# Designing a minibinder for cellobiose-specific component IIA

The target is component IIA of a cellobiose-specific phosphotransferase system, a bacterial sugar uptake pathway.

Target sequence: MKLEEKVFGIIAEAGDAKSDIMYSLKKIKEGNYNEARTLISQSSKKLESASKIHIELLSEAMNSKDENTNFLVVHSEDHYSNAVFAQSLVSELIDIFEIIDPRNK

The site is a helical surface with both hydrophobic and charged side chains, which an 84-residue minibinder meets mainly through its third helix.

Starting binder: MSGSEKAKEKKQRKAVIKRFKDQLKTLRTKVKNPRYKKSVDAALAKADKLEKQVESGSVDLDYLELKAEAVGAVVDALVWAENN

The predicted pose of the binder on its target:
Amino acid sequence: MKLEEKVFGIIAEAGDAKSDIMYSLKKIKEGNYNEARTLISQSSKKLESASKIHIELLSEAMNSKDENTNFLVVHSEDHYSNAVFAQSLVSELIDIFEIIDPRNK
Amino acid sequence: MSGSEKAKEKKQRKAVIKRFKDQLKTLRTKVKNPRYKKSVDAALAKADKLEKQVESGSVDLDYLELKAEAVGAVVDALVWAENN
């Protein structure tokens, strides 16, 4: 009941965050570093929401005996971890590219 | 960008949003679990917000395609859960 809904919620929030993160790369290419950082900030709110659901899900998954439900939990964690990694990577790329961008001499 | 290129791009954005809204509506009619229908409705609500952004011109095609991919991930999970 609640467990599957939480799985879908994590995938939705993490996916939405990753979309903002990946879109911020376009803003980096355009030299729009402030917009890129705004997108990262927006993604942080979505990942915070996903993290809260994720903590609840982990507690419930420890008590689940349904293998299909446990498979869904692992899948949702893949989406969450992927988005967290993407955020960390792109945040560093914003800093690096702003420093080396010849348009910022 | 010419007026013709702007009209073509707007048409493309509308086609993308229509395609995944139609996929979600089709999924909603096939889903038997009421909790999964609630999750499809949440995805449809996000699609409705994107549609408004397309109409206002506040989003480009790259943004929309990335958001559509995020919705697609939820759809894939729902389809799997319904069939398993």
């Amino acid at each position: 009941m609640k467990l599957e809904e939480k799985v879908f919620g994590i995938i939705a929030e993490a996916g939405d965050a990753k979309s903002d993160i990946m879109y911020s790369l376009k803003k980096i290419k355009e030299g729009n570093y402030n917009e890129a950082r705004t997108l990262i900030s927006q993604s942080s709110k979505k990942l915070e929401s996903a993290s809260k659901i994720h903590i609840e899900l982990l507690s419930e998954a420890m008590n689940s005996k349904d293998e299909n439900t446990n498979f869904l939990v692992v899948h949702s964690e893949d989406h969450y971890s992927n988005a967290v990694f993407a955020q960390s990577l792109v945040s560093e790329l914003i800093d690096i590219f702003e420093i080396i961008d010849p348009r910022n001499k | 960008m010419s007026g013709s290129e702007k009209a073509k791009e707007k048409k493309q954005r509308k086609a993308v949003i229509k395609r995944f809204k139609d996929q979600l509506k089709t999924l909603r009619t096939k889903v038997k679990n009421p909790r999964y229908k609630k999750s499809v409705d949440a995805a449809l609500a996000k699609a409705d917000k994107l549609e408004k952004q397309v109409e206002s011109g506040s989003v480009d095609l790259d943004y929309l395609e990335l958001k559509a991919e995020a919705v697609g991930a939820v759809v894939d999970a729902l389809v799997w859960a319904e069939n398993n």

All structures and outcomes here are computed: a prediction, not an experiment, judges each candidate. Mutations always refer to the binder, and each candidate is compared with the parent, the best design so far.

## Candidate 1

What does p.Lys67Tyr/p.Leu78Met do in helix 3?

Result: It ranks far lower, with no reliable binding pose. In the parent, Lys67 forms salt bridges with target Asp16 and Asp20, and Leu78 packs against target Phe8. Tyrosine removes the charge and methionine is more flexible, so either could be responsible.

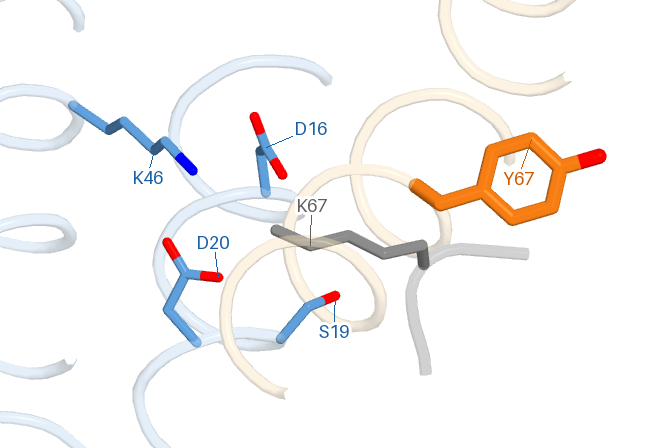
Overlay of p.Lys67Tyr on the parent's pose near target Asp16, Ser19, Asp20 and Lys46, with the old side chain gray, the new orange and target residues blue. The close-ups each come from a single predicted structure, whose polar contacts are dashed; the text follows the consensus of the predictions, so the two can differ.

## Candidate 2

How does p.Leu66Phe/p.Leu78Phe fare?

Result: Binding is much less likely, by the model, and no dependable pose emerges. The parent's Leu66 rests against target Ser19, Met22 and Tyr23. Phenylalanine remains hydrophobic, but its rigid ring may fit poorly there, beside target Phe8, or both.

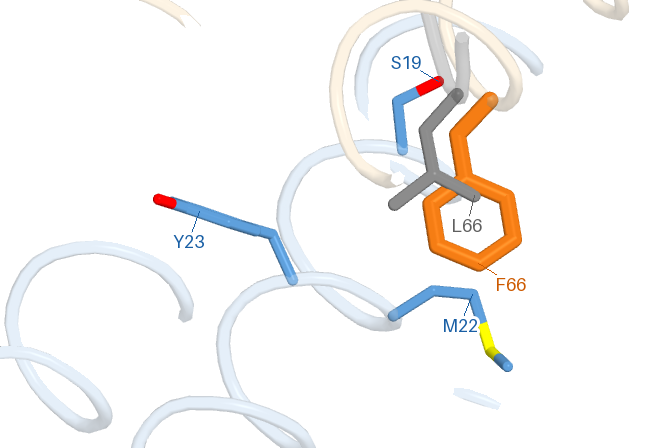
Close-up of p.Leu66Phe with target Ser19, Met22 and Tyr23.

## Candidate 3

What follows from p.Ala70Lys/p.Ala73Lys?

Result: The pair is predicted to be very harmful, leaving the pose uncertain. Ala70 lies against target Gly15, while Ala73 only grazes target Ile11 and His79. Long, charged side chains probably crowd this close approach.

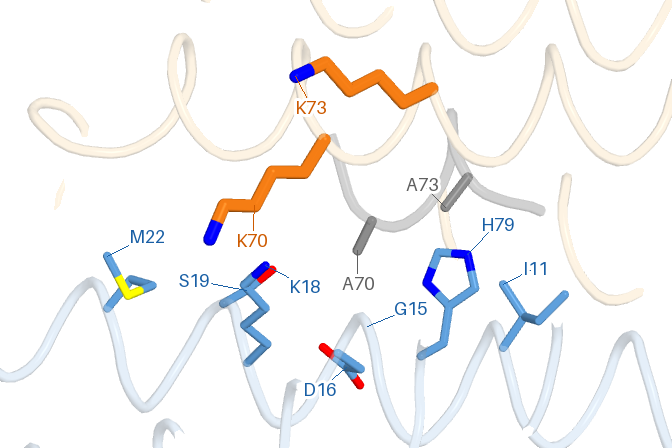
Overlay of p.Ala70Lys/p.Ala73Lys on the parent's pose near target Ile11, Gly15, Lys18 and His79.

## Candidate 4

How does p.Ser39Ile/p.Ala81Phe, in helices 2 and 3, compare?

Result: The modelled interaction gets weaker. Both positions still touch target Phe8, and Phe81 also reaches target Glu4, Val7 and Leu72. Binder Arg35 gains a salt bridge to target Glu5, but contacts from binder Tyr36, Lys46 and Asn84 are lost. The extra bulk may displace neighbouring interactions.

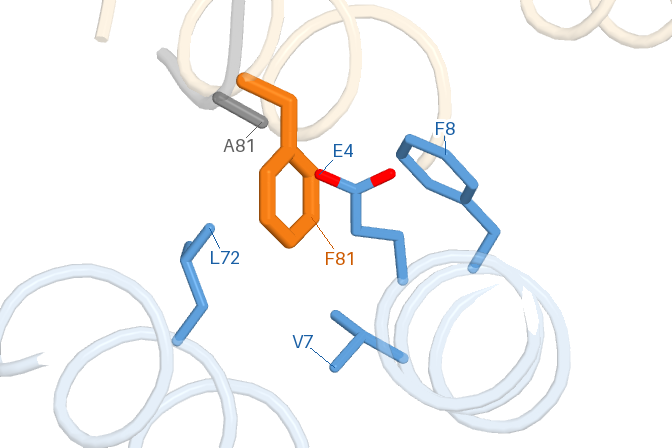
Close-up of p.Ala81Phe with target Glu4, Val7, Phe8 and Leu72.

## Candidate 5

What is the effect of p.Tyr36Glu/p.Leu66Glu?

Result: It is predicted to destabilize the complex greatly, and the binder cannot be placed reliably. The parent's loop residue Tyr36 packs against target Glu4 and Phe8. Glutamate could repel Glu4 there, and at binder position 66 it brings charge to the hydrophobic surface of target Met22 and Tyr23.

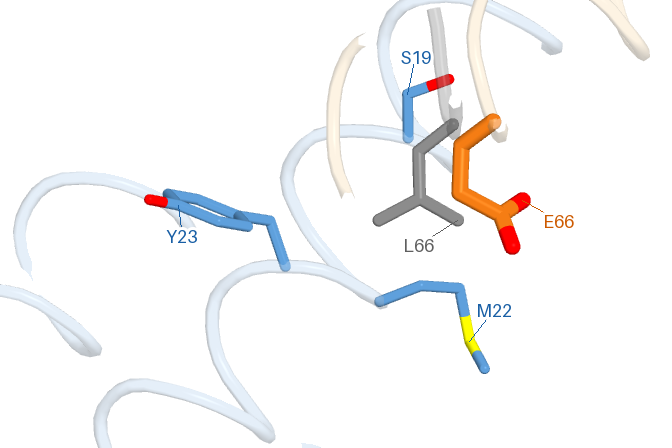
Overlay of p.Leu66Glu on the parent's pose near target Ser19, Met22 and Tyr23.

## Candidate 6

What does p.Leu78Arg do alone?

Result: The candidate ranks far lower and has no trustworthy pose. Leucine offered target Phe8 a compact hydrophobic partner, a role that long, charged arginine apparently cannot fill.

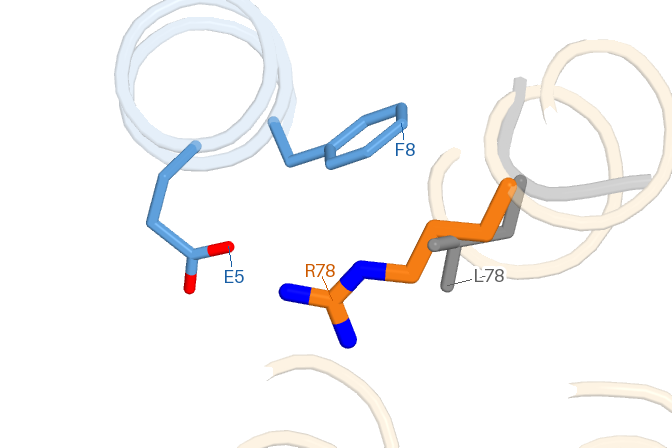
Close-up of p.Leu78Arg with target Glu5 and Phe8.

## Candidate 7

How does p.Trp80Tyr, late in helix 3, fare?

Result: It is predicted to stabilize the complex and becomes the parent. Trp80 packed against target Asn68, Phe71 and Leu72. Tyr80 keeps the Leu72 contact and hydrogen bonds to Asn68, so a smaller ring with a hydroxyl may suit this partly polar patch. Elsewhere, binder Tyr63 gains a hydrogen bond to target Asp20, and binder Lys46 loses its salt bridge to target Glu13.

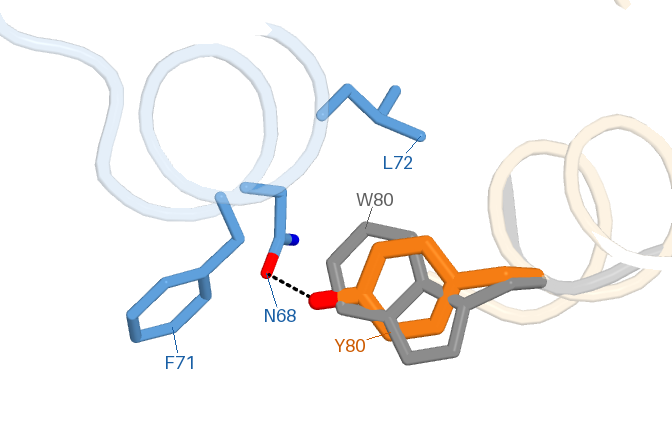
Close-up of p.Trp80Tyr with target Asn68, Phe71 and Leu72.

## Candidate 8

What happens with p.Ala77Leu?

Result: The modelled interaction gets much weaker, with no convincing pose. Ala77 sits against target Phe8, where there is probably room for a methyl group but not for leucine's branch.

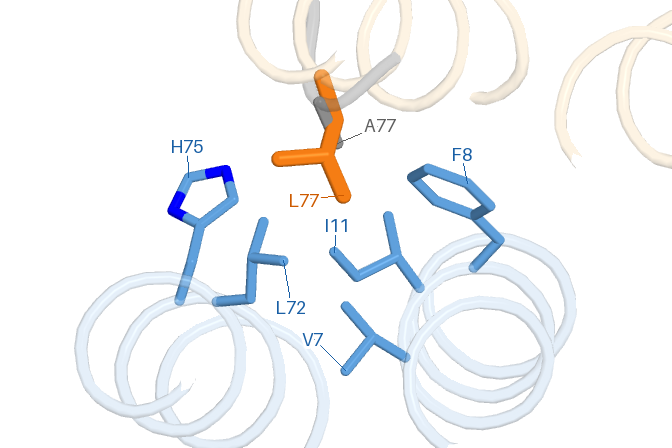
Close-up of p.Ala77Leu with target Val7, Phe8, Ile11, Leu72 and His75.

## Candidate 9

Where does p.Ser39His/p.Asp62Tyr rank?

Result: It ranks below the parent. His39 keeps the contact with target Phe8 and adds a hydrogen bond to target Glu5. Tyr62 packs against target Tyr23 and Lys26 but gives up aspartate's salt bridge to Lys26. That loss may outweigh the gains, though neither mutation is tested alone.

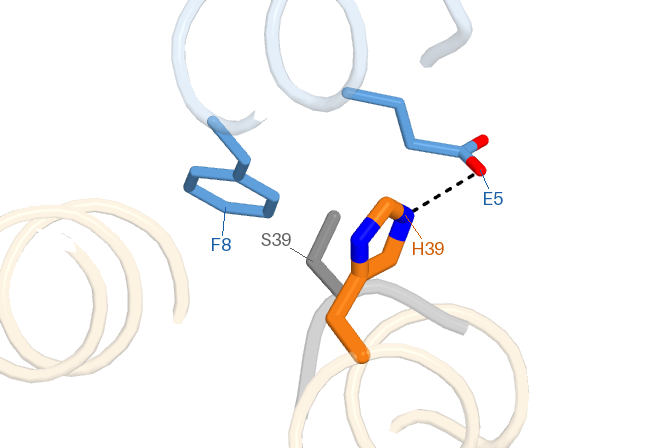
Close-up of p.Ser39His with target Glu5 and Phe8.

## Candidate 10

What does p.Lys67Leu change?

Result: It is predicted to be harmful. The binder adopts a different pose, with Leu67 against target Leu93. Leucine cannot pair with target Asp16 and Asp20, which suggests that the lysine's charge helps hold the original arrangement.

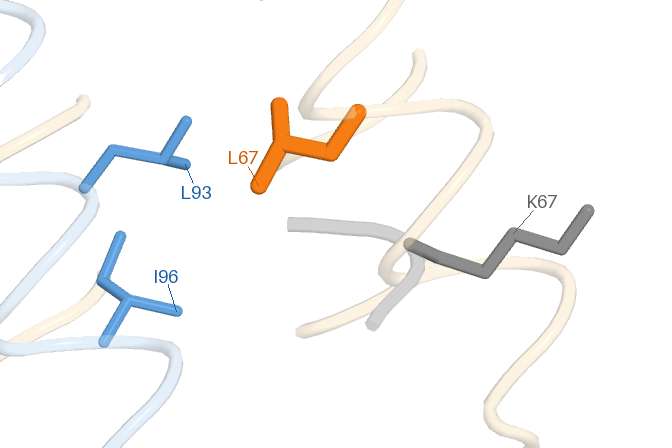
Close-up of p.Lys67Leu with target Leu93 and Ile96, the parent laid onto the new pose.

## Candidate 11

How does p.Asp60Arg/p.Leu66Ile perform?

Result: By the model, it is far less likely to bind, and its pose is unresolved. Loop residue Asp60 hydrogen bonded to target Tyr23 and paired with target Lys26, which arginine could repel. Isoleucine branches nearer the backbone than leucine and may also disturb packing.

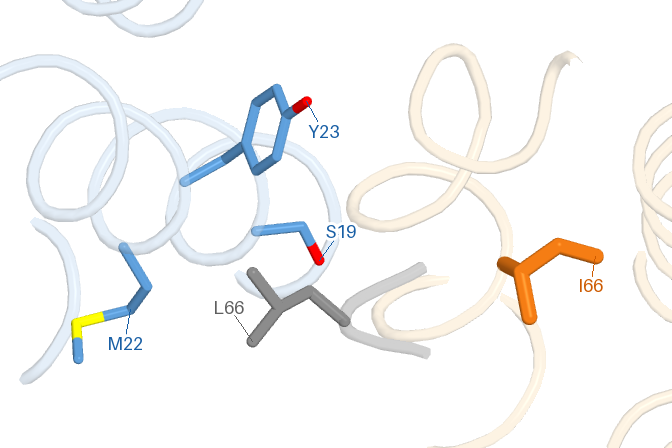
Overlay of p.Leu66Ile on the parent's pose near target Ser19, Met22 and Tyr23.

## Candidate 12

What does p.Leu78Arg do in the parent carrying Tyr80?

Result: It is again predicted to be very harmful, with no reliable pose. Tyr80 does not appear to compensate for losing leucine's packing against target Phe8.

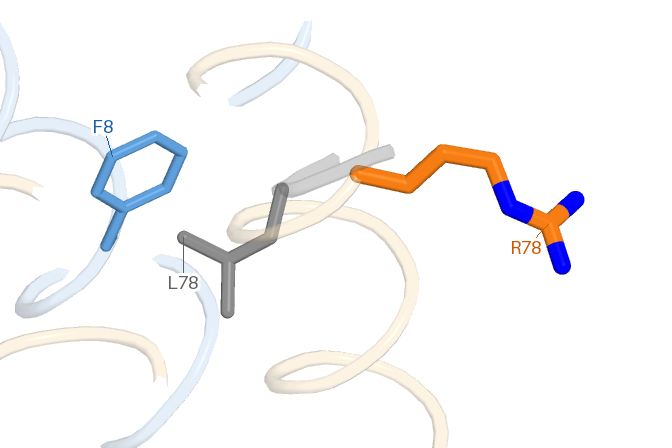
Overlay of p.Leu78Arg on the parent's pose near target Phe8.

## Candidate 13

What comes of p.Lys37Tyr/p.Val74Phe?

Result: The pair is predicted to destabilize the complex. Binder position 37 has no lasting target contact before or after. Val74 touched target Ile11 and Ala12, whereas Phe74 touches Phe8 and Ala12. Binder Leu66 loses its backbone hydrogen bond to target Ser19, while binder Lys67 gains a bond to that serine. The ring may shift the helix, although its effect is not isolated.

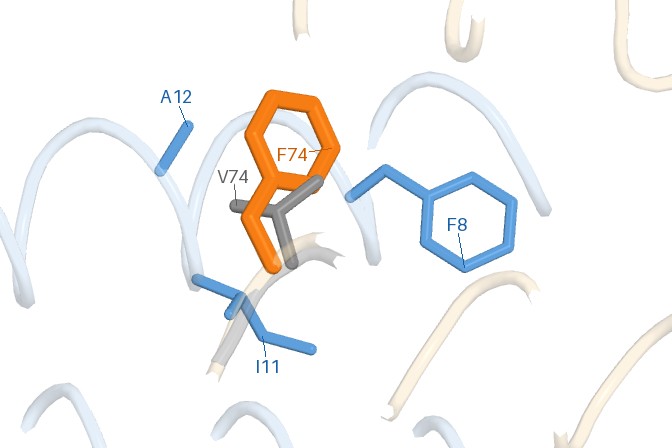
Close-up of p.Val74Phe with target Phe8, Ile11 and Ala12.

## Candidate 14

How does p.Ala70Lys fare alone?

Result: It ranks far lower. Lys70 still meets target Gly15 but also presses against target Lys18, bringing positive charges together. Repulsion and crowding plausibly outweigh gains elsewhere, including the restored salt bridge from binder Lys46 to target Glu13.

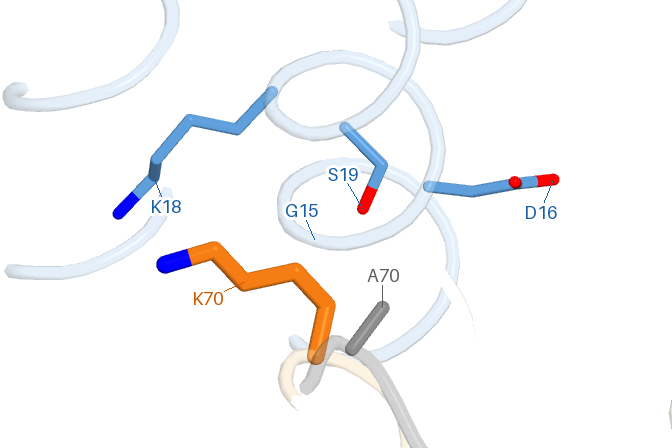
Close-up of p.Ala70Lys with target Gly15, Asp16, Lys18 and Ser19.

## Candidate 15

What is the effect of p.Val74Lys?

Result: The modelled interaction weakens sharply, and the pose becomes uncertain. Valine matches the nonpolar surface of target Ile11 and Ala12, where lysine would probably bury an unpaired charge.

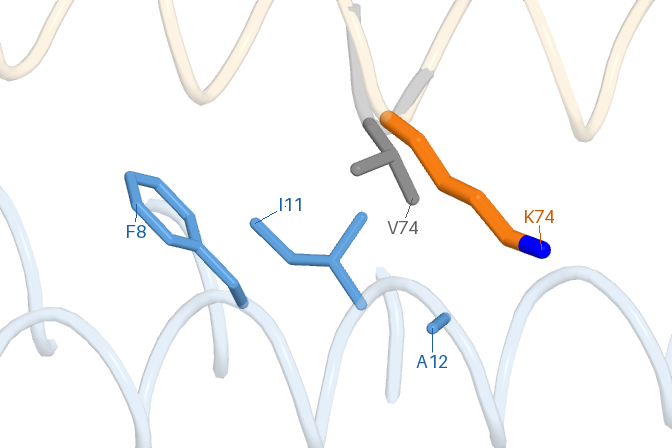
Overlooking target Phe8, Ile11 and Ala12, a close-up shows p.Val74Lys.

## Candidate 16

What does p.Ala42Asn do in helix 2?

Result: The candidate is less likely to bind, by the model. Neither side chain touches the target consistently, and binder Arg35 merely gains a contact with target Lys2. The contacts do not explain the drop, though asparagine generally favors helices less than alanine does.

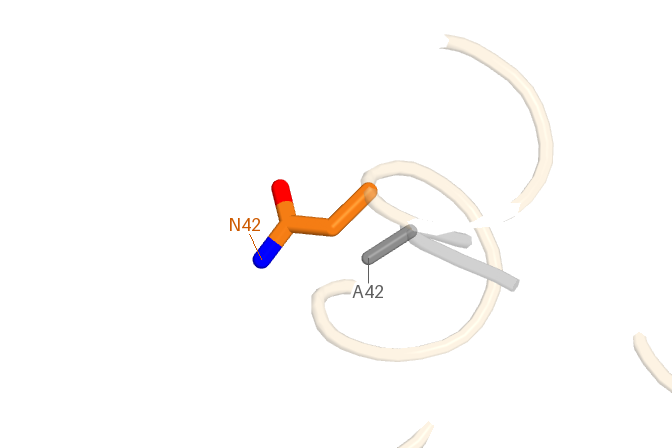
Close-up of p.Ala42Asn, with no target residue near enough to draw.

## Candidate 17

How does p.Glu55Lys/p.Tyr63Leu, in helices 2 and 3, compare?

Result: It is predicted to be helpful and becomes the parent. Binder position 55 makes no sustained target contact either way. Leu63 keeps the packing against target Tyr23 but lacks tyrosine's hydrogen bond to target Asp20, and binder Lys67 loses its bond to the backbone of target Asp16. These changes do not explain the gain, and neither mutation can be credited alone.

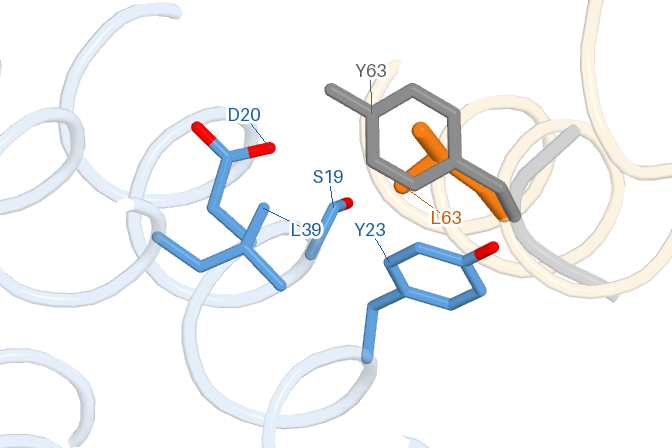
Close-up of p.Tyr63Leu with target Ser19, Asp20, Tyr23 and Leu39.

## The final design and what the target wants

The best design is candidate 17, carrying p.Glu55Lys/p.Tyr63Leu/p.Trp80Tyr. It ranks far above the start, with a confidently predicted interface.

Final binder: MSGSEKAKEKKQRKAVIKRFKDQLKTLRTKVKNPRYKKSVDAALAKADKLEKQVKSGSVDLDLLELKAEAVGAVVDALVYAENN

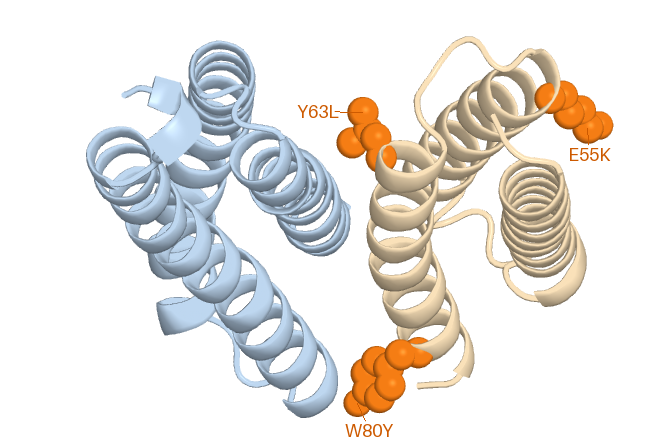
The final complex, with the target pale blue, the binder pale orange and the changed side chains as orange spheres.

The predictions favor closely fitted hydrophobic packing along helix 3. Binder Ala77, Leu78 and Ala81 surround target Phe8, joined by Tyr36 and Ser39 from outside that helix. Binder Val74 covers target Ile11 and Ala12, and small Ala70 faces target Gly15. Binder Leu66 lies against target Met22 and Tyr23, with Leu63 also on Tyr23, although position 66 is never changed alone.

Polar partners complete the favored interface: a positive Lys67 for target Asp16 and Asp20, acidic Asp60 and Asp62 for target Lys26, and a tyrosine at binder position 80 to hydrogen bond with target Asn68.

The predictions argue against charge at binder positions 70, 74 and 78, extra bulk at 77, and loss of charge at 67. Paired mutations suggest, less firmly, avoiding large rings at 74 and 81 and keeping the acids at 60 and 62. Added contacts alone do not ensure a stronger modelled interaction.